# Substitutions in a nanobody designed against a Desulfovibrio carrier domain

The target is a carrier domain-containing protein from Desulfovibrio.

Target sequence: MQHNEFIDIFKDVIQSDSDIAMDSTLEGIEEWDSMAMMALIAYFDVKLGITVTFDQLHALKCVRDVALLVPGFEA

Starting nanobody, numbered sequentially along the chain: QVQLQESGGGLVQAGGSLRLSCAGSGRTDSLSIMAWFRQAPGKEREFVSSIILGDGSTVYRDSVKGRFTIARDNAANAVYLQMNSLKPEDTAVYYCAAIDLVRRKNYWGQGTQVTVSS

Predicted starting complex, target first:
């Protein structure tokens, strides 16, 4: 999965129209809240078949940290 | 659309138990995950527990593991939170949340107050 593919998925899942890049801090994204994290947990399980916990996501700092959880992401 | 209604909150002494219920109505057939959050006065809303509706996988906040249990009622579109060994720090408004990945919709309930007295 390329960087721009991940960014499109990430924005769709958290329902954000903001300019977001791999080095964007999660704290700086207005839509990054408890609901966004739950949506990612559901997405990872339903679409990617991986289990991610709320505590794992809550501890992350930037968008790249989330991307690195995705199998096949091109770092 | 989905409407979420919490019930079962109330006042209970420390060490006691309460069972919260979250009933979903409307287009609930594609909900992907349901969860409980809570918010104490002056604090951020915090995650308590979640259940993936497809496979029943559960996750808990560390401070409630072993005391709280989330479960789905397969015969109804309802999720329960059994809360045992309650502590004063569990005092909060408890909110039900649900996510429909198919319809790209997220839902919050109105909340139910839980008050644990010492």
């Amino acid at each position: 999965m390329q960087h721009n593919e991940f960014i499109d998925i990430f924005k769709d899942v958290i329902q954000s129209d903001s300019d977001i890049a791999m080095d964007s801090t999660l704290e700086g994204i207005e839509e990054w809240d408890s609901m966004a994290m739950m949506a990612l947990i559901a997405y990872f399980d339903v679409k990617l078949g991986i289990t991610v916990t709320f505590d794992q996501l809550h501890a992350l700092k930037c968008v790249r940290d989330v991307a690195l959880l995705v199998p096949g992401f091109e770092a | 659309q989905v409407q979420l209604q919490e019930s079962g909150g109330g006042l209970v002494q420390a060490g006691g138990s309460l069972r919260l219920s979250c009933a979903g109505s409307g287009r609930t057939d594609s909900l992907s995950i349901m969860a409980w959050f809570r918010q104490a006065p002056g604090k951020e809303r915090e995650f308590v527990s979640s259940i993936i509706l497809g496979d029943g996988s559960t996750v808990y906040r560390d401070s409630v593991k072993g005391r709280f249990t989330i479960a789905r009622d397969n015969a109804a579109n309802a999720v329960y939170l059994q809360m045992n060994s309650l502590k004063p720090e569990d005092t909060a408004v408890y909110y039900c949340a649900a996510i429909d990945l198919v319809r790209r919709k997220n839902y919050w309930g109105q909340g139910t107050q839980v008050t644990v007295s010492s």

All structures and binding outcomes described here are computed predictions, and none comes from an experiment.

## The binder's loops over the target's helical face

The first variant combines Ile52Arg and Asp55Phe in the binder's CDR2, and it ranks lower than the starting design. Originally Ile52 packs against target Asp45, and the binder's Asp55 brings a like charge near that same residue. Replacing this repulsion with a possible salt bridge looks sensible, but the variant has no dependable binding pose, so neither new side chain can be assessed.

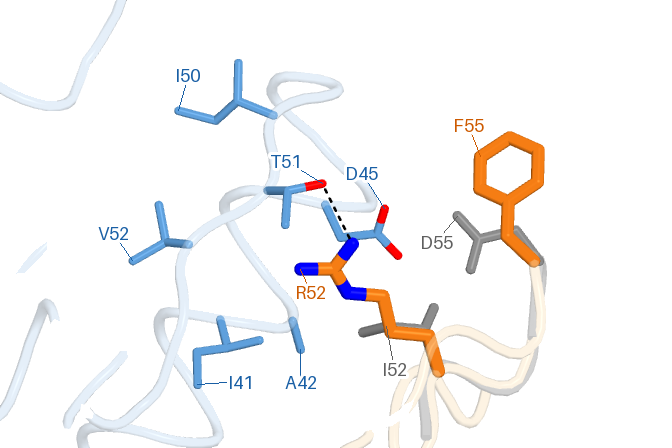
Ile52Arg and Asp55Phe near target Ile41, Ala42 and Asp45, with old side chains in gray, new ones in orange and target residues in blue. Dashes in these pictures mark polar contacts in a single prediction; a bond that most other predictions lack is treated as absent in the text.

Ala35Phe in CDR1, together with Lys105Asn in CDR3, is predicted to impair binding severely. Binder Ala35 rests against target Met38, whereas Lys105 only grazes target Gln15. The variant cannot be placed with confidence. A phenyl ring may not fit where a methyl group meets the methionine, although the pairing leaves the cause open.

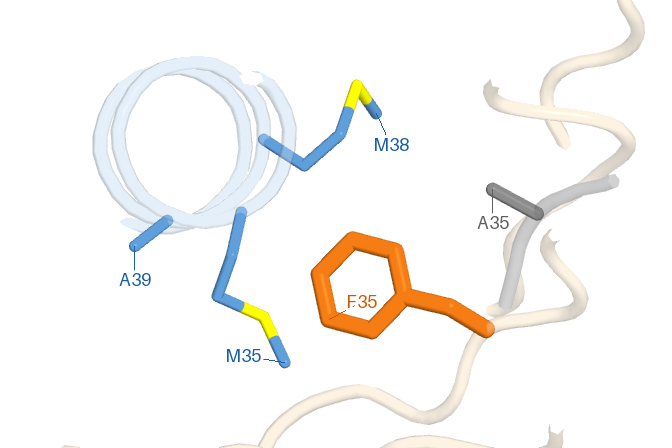
Ala35Phe beside target Met35, Met38 and Ala39.

When Ile52Arg is paired with Ile99Trp in CDR3, predicted affinity falls steeply. Binder Ile99 lies across target Met35, Met38 and Ala39, a nonpolar patch that suits an aliphatic side chain. No reliable pose emerges with the substitutions. Tryptophan could be too large here, but the arginine may also contribute.

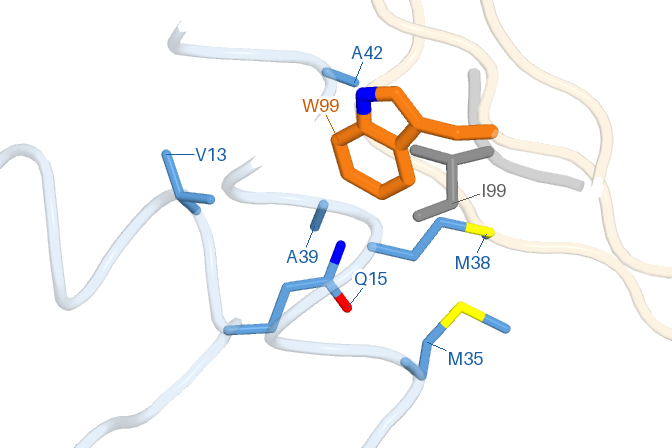
Ile99Trp with target Val13, Gln15, Met35, Met38, Ala39 and Ala42.

The variant carrying Ile33Phe in CDR1 and Tyr107Trp in CDR3 comes out far behind in the prediction. Binder Ile33 fits against target Met38, Ile41 and Ala42, while Tyr107 merely brushes target Met35. Both substitutions add bulk, and the resulting pose is uncertain. Crowding at the more engaged position 33 is a plausible but unproven explanation.

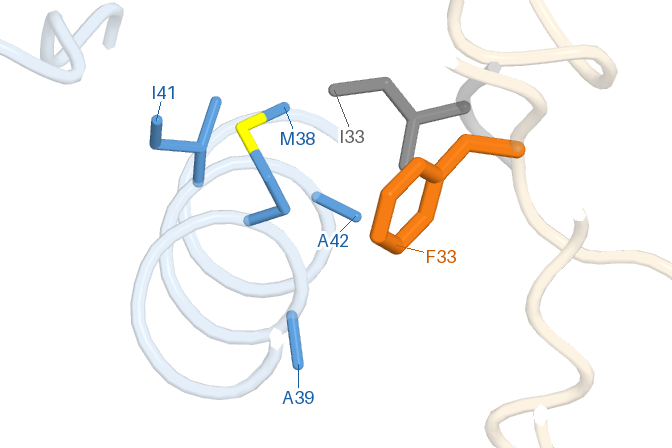
Ile33Phe facing target Met38, Ala39, Ile41 and Ala42.

## Around the target's Met38 and Asp45

Thr58Ala in CDR2 and Ile99Val in CDR3 are together predicted to improve binding. Binder position 58 has no lasting contact with the target as either residue. Val99, one carbon smaller than isoleucine, still packs against target Met35, Met38 and Ala39, and binder Ile52 now also reaches target Ala42. The smaller side chain may let the nanobody settle closer, though the credit cannot be divided between the substitutions. Both are carried forward into the best design so far.

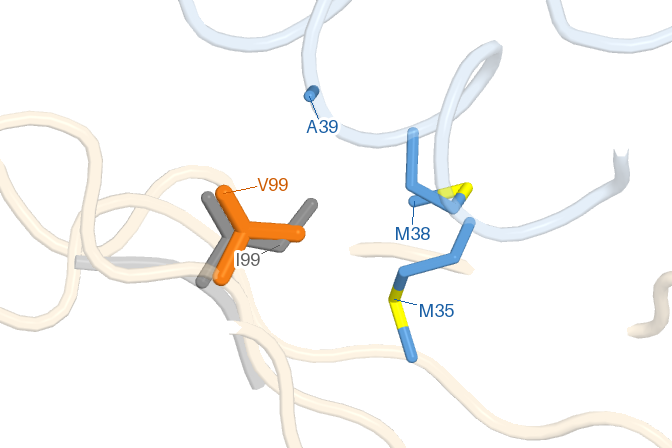
Ile99Val against target Met35, Met38 and Ala39.

With Ser57Asn added in CDR2, predicted affinity rises again. The binder's serine hardly reaches target Asp45, whereas the longer asparagine forms hydrogen bonds to both Asp45 and Thr51 of the target. An amide can donate and accept hydrogen bonds without adding charge, which suits this acidic, polar edge. The new bonds apparently outweigh the loss of packing between binder Val99 and target Met35. Asn57 is retained in the best design so far.

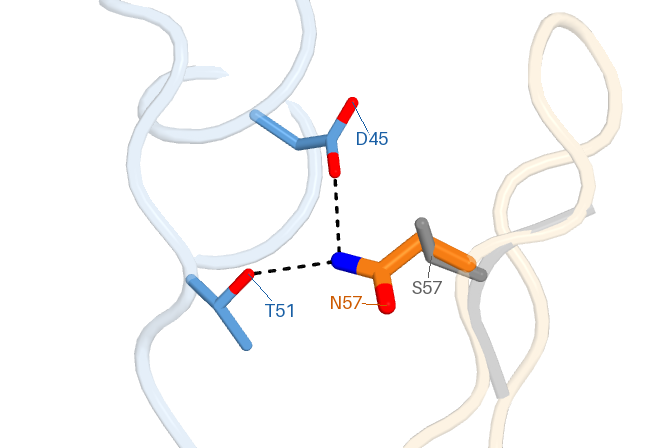
Ser57Asn next to target Asp45 and Thr51.

Val99Asn ranks lower than the best design so far. Binder Val99 packs against target Met38 and Ala39, but asparagine keeps only the Ala39 contact. Its neighbours shift as well: binder Ala97 moves from target Met35 to Met38, and Leu101 trades target Ala39 for Val46. The likely cost is a polar amide on a hydrophobic surface that offers it no evident hydrogen-bond partner.

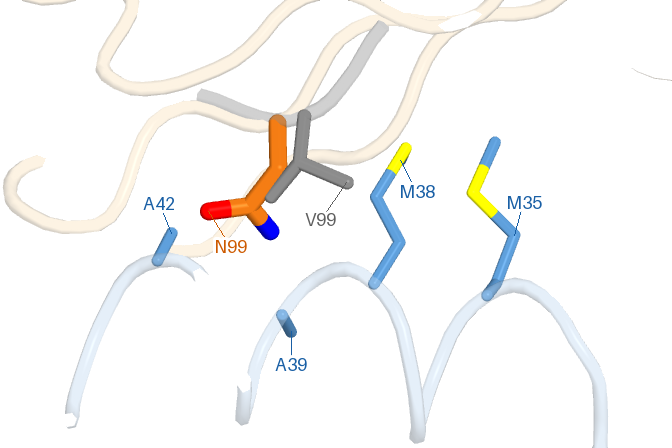
Val99Asn with target Met35, Met38, Ala39 and Ala42.

Ser50Ala, in CDR2, comes out behind in the prediction. Binder Ser50 by now touches target Met38 only lightly, and alanine makes no persistent contact. Binder Val59 also loses its packing against target Thr53. The serine hydroxyl may help hold CDR2 in position, since its direct contact seems too slight to explain the result.

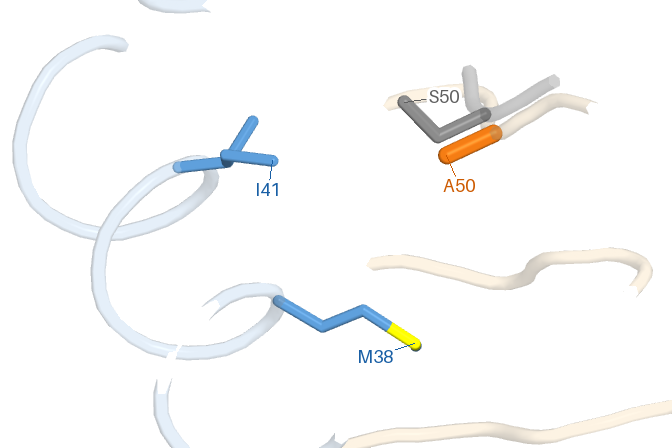
Ser50Ala near target Met38 and Ile41.

Predicted affinity drops sharply with Ile33Arg. The substitution removes the binder isoleucine that packs against target Met38, Ile41 and Ala42, and no trustworthy pose remains. A long, charged side chain is a poor match for these nonpolar residues, even with target Asp45 nearby. Taken with the earlier phenylalanine variant, this suggests that the site prefers a compact aliphatic residue.

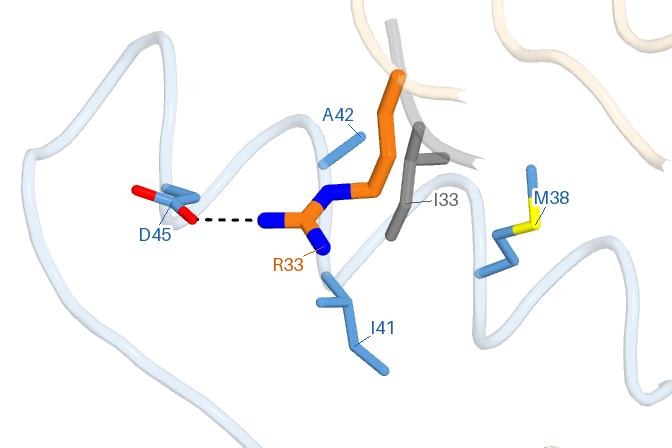
Ile33Arg among target Met38, Ile41, Ala42 and Asp45.

## The CDR2 side of the interface

Ile52Tyr combined with Arg104Ile in CDR3 ranks far lower than the best design so far. Binder Tyr52 gains a hydrogen bond to target Asp45 and still packs against it, but gives up target Ala42. Binder Arg104 had formed a salt bridge with target Asp12, along with a backbone hydrogen bond and packing at Gln15; isoleucine simply lies against target Asp12 and Val13. Although binder Leu101 picks up target Val46, Ile33 loses target Met38 and Ile41, and framework Phe37 loses target Phe54. The new hydrogen bond seems unable to offset the lost charge pair and loosened core.

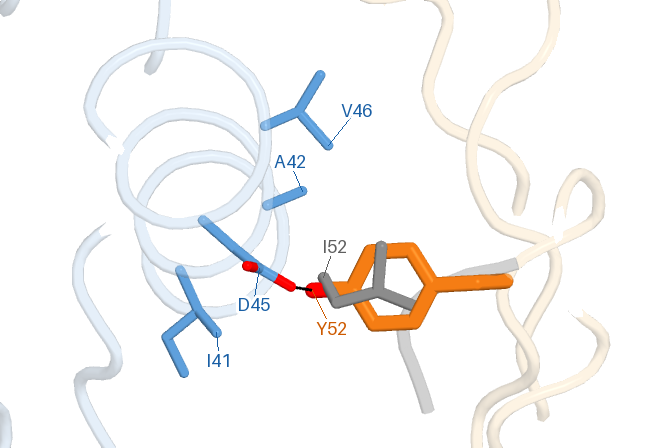
Ile52Tyr beside target Ile41, Ala42, Asp45 and Val46.

Ile52Phe on its own is predicted to impair binding. The binder's ring packs against target Ile41 and Asp45, where isoleucine met Ala42 and Asp45. Binder Leu101 again gains target Val46, but Ile33 parts from target Ile41, Ala97 parts from target Met35, and Asn57 loses its hydrogen bond to target Asp45. A larger residue at position 52 appears to displace its neighbours, a reading consistent with the arginine and tyrosine variants.

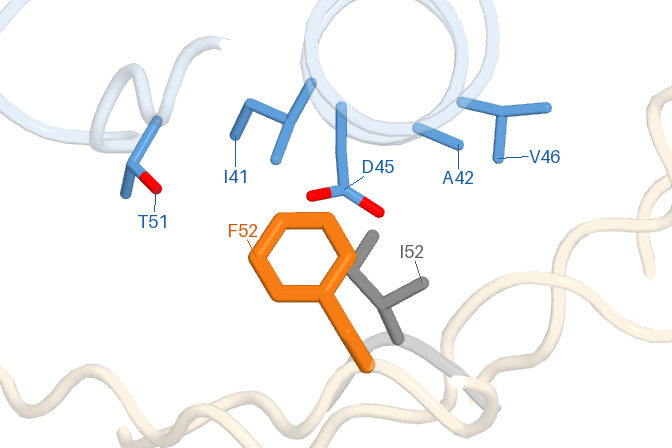
Ile52Phe with target Ile41, Ala42, Asp45, Val46 and Thr51.

The CDR2 pair Ser50Glu and Val59Ser comes out behind in the prediction. Binder Glu50 packs against target Ile41, replacing serine's faint contact with Met38, and Ser59 still meets target Thr53 as valine did. Contact is therefore preserved, but its chemistry changes. A carboxylate beside a hydrophobic residue may be costly to desolvate, and serine offers less nonpolar surface than valine; either could be responsible.

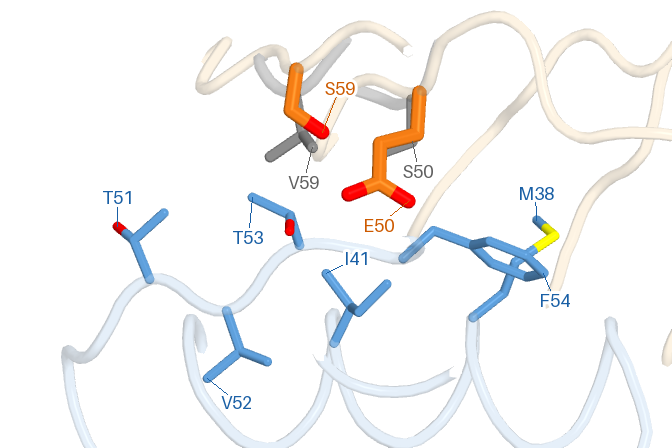
Ser50Glu and Val59Ser near target Met38, Ile41 and the stretch from Thr51 to Phe54.

## CDR3 and the rim of the interface

For Ala97Phe with Tyr107Leu, both in CDR3, predicted affinity falls a long way. Binder Ala97 packs against target Met35, which Tyr107 only skims, and the variant has no well-defined pose. Because binder Asn106 and framework Trp108 also press on this methionine, there may be little room for a ring at position 97. Losing the tyrosine could matter too.

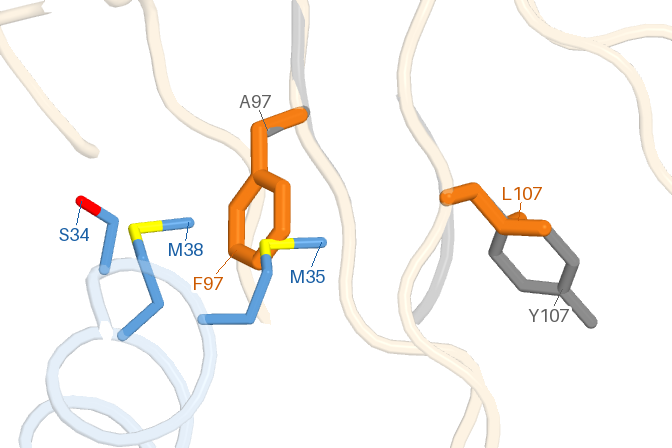
Ala97Phe and Tyr107Leu, laid onto the earlier design's pose, with target Ser34, Met35 and Met38.

Ser32Arg, in CDR1, is predicted to impair binding greatly. The binder's serine and the arginine that replaces it both make only glancing contact with target Ala42, and no salt bridge appears. The contacts do not account for so large an effect.

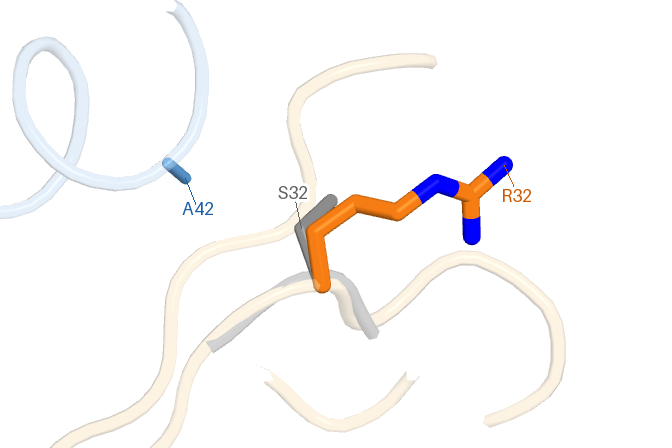
Ser32Arg near target Ala42.

Asp29Ser, also in CDR1, leaves predicted affinity essentially unchanged. Neither residue at this binder position makes sustained contact with the target, so the charge there seems to matter little. The best design so far keeps Asp29.

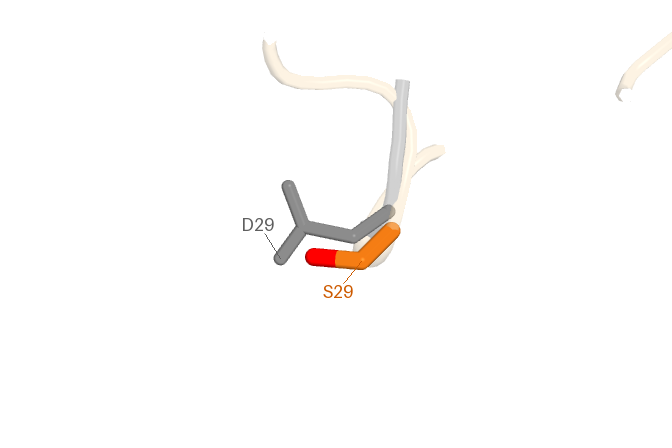
Asp29Ser, with no target residue close enough to be drawn.

The CDR2 variant with Asp55Pro and Asn57Ser ranks lower. Proline removes the binder's negative charge near target Asp45 and scarcely touches that residue. The return to serine forfeits the hydrogen bonds to target Asp45 and Thr51, and binder Ala97 loses target Met35. Since asparagine alone ranked higher than serine earlier, the reversion probably explains at least part of the decline. Any benefit from removing the repulsion remains unresolved.

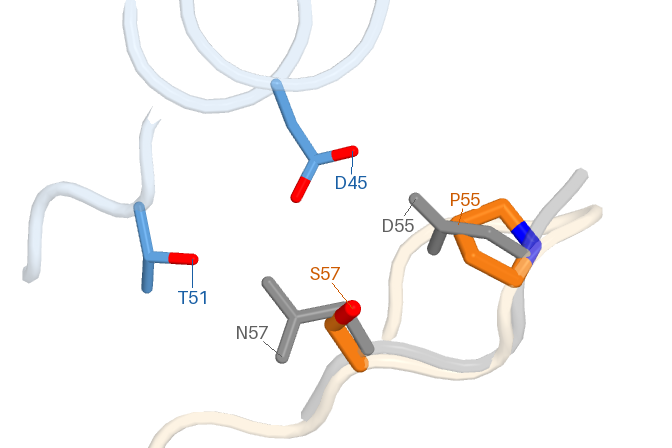
Asn57Ser and Asp55Pro beside target Asp45 and Thr51.

Lys105Asp comes out about level in the prediction and is not carried forward. Both binder side chains just brush target Gln15. Tolerance of a charge reversal suggests that position 105 is largely exposed, and it points to Ala35Phe as the likelier culprit in the earlier pairing with Lys105Asn.

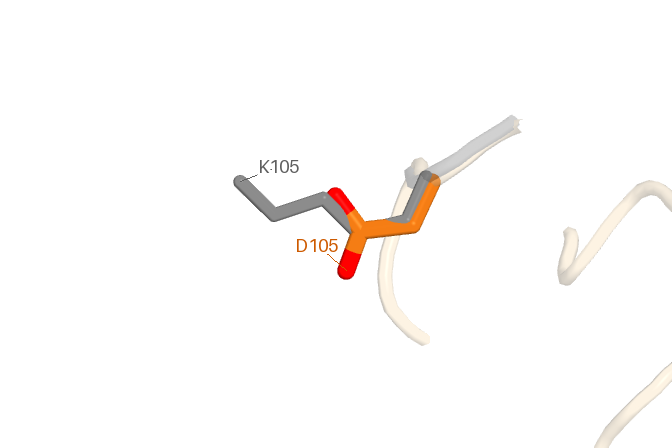
Lys105Asp, shown without target residues because none is near enough.

Val99Asn together with Asn106Leu, both in CDR3, ranks far lower. Binder Val99 had packed against target Met38 and Ala39, and Asn106 against target Met35; the variant yields no credible pose. Leucine might seem a natural partner for methionine, yet the drop exceeds that for Val99Asn alone. Asn106Leu thus appears to add harm in this setting, perhaps by changing the shape of the loop.

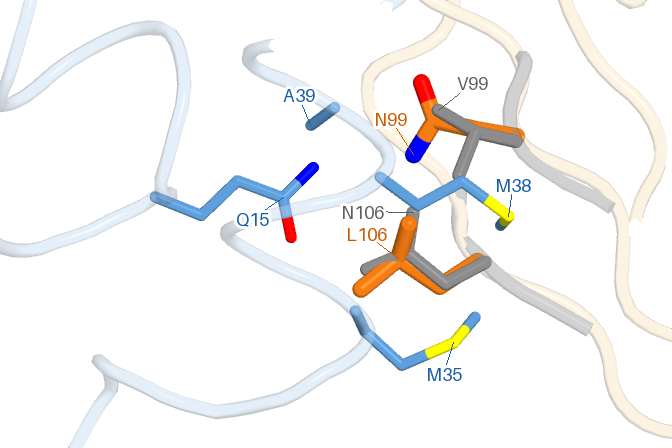
Val99Asn and Asn106Leu with target Gln15, Met35, Met38 and Ala39.

## What the target wants from a binder

The best design overall carries Ser57Asn, Thr58Ala and Ile99Val. It comes out far ahead of the starting nanobody in the prediction, although its interface is modelled with only moderate confidence.

Final sequence: QVQLQESGGGLVQAGGSLRLSCAGSGRTDSLSIMAWFRQAPGKEREFVSSIILGDGNAVYRDSVKGRFTIARDNAANAVYLQMNSLKPEDTAVYYCAAVDLVRRKNYWGQGTQVTVSS

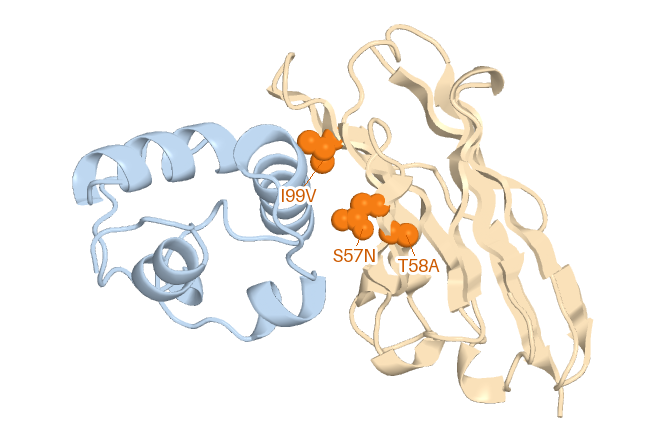
The whole final complex, with the target in pale blue, the binder in pale orange and side chains that differ from the start as orange spheres.

The predictions favor compact, nonpolar side chains over the target's helical face from Met35 to Tyr43. Binder Ile33, Ala35, Ala97, Val99 and Leu101 cover this surface, with Ile52 reaching target Ala42 and Asp45. The aromatic packing comes from the framework: Phe37 and Phe47 meet target Met38 and Phe54, and Trp108 meets target Met35.

At the edges, the predictions favor matched polar groups. Binder Asn57, hydrogen-bonded to target Asp45 and Thr51, is the clearest single gain. Arg104, paired with target Asp12 and Gln15, also appears worth keeping, as do Ser32, Ser50 and Asn106. Binder positions 29 and 105 tolerate a change of charge.

The predictions argue against larger residues at binder positions 33 and 52, a polar residue at 99 and arginine at 32. Aromatic rings at 35, 97 and 99 also look unfavorable, though each appears only alongside another substitution. Overall, the modelled target prefers a close aliphatic fit at the centre and hydrogen bonds that leave this packing largely undisturbed.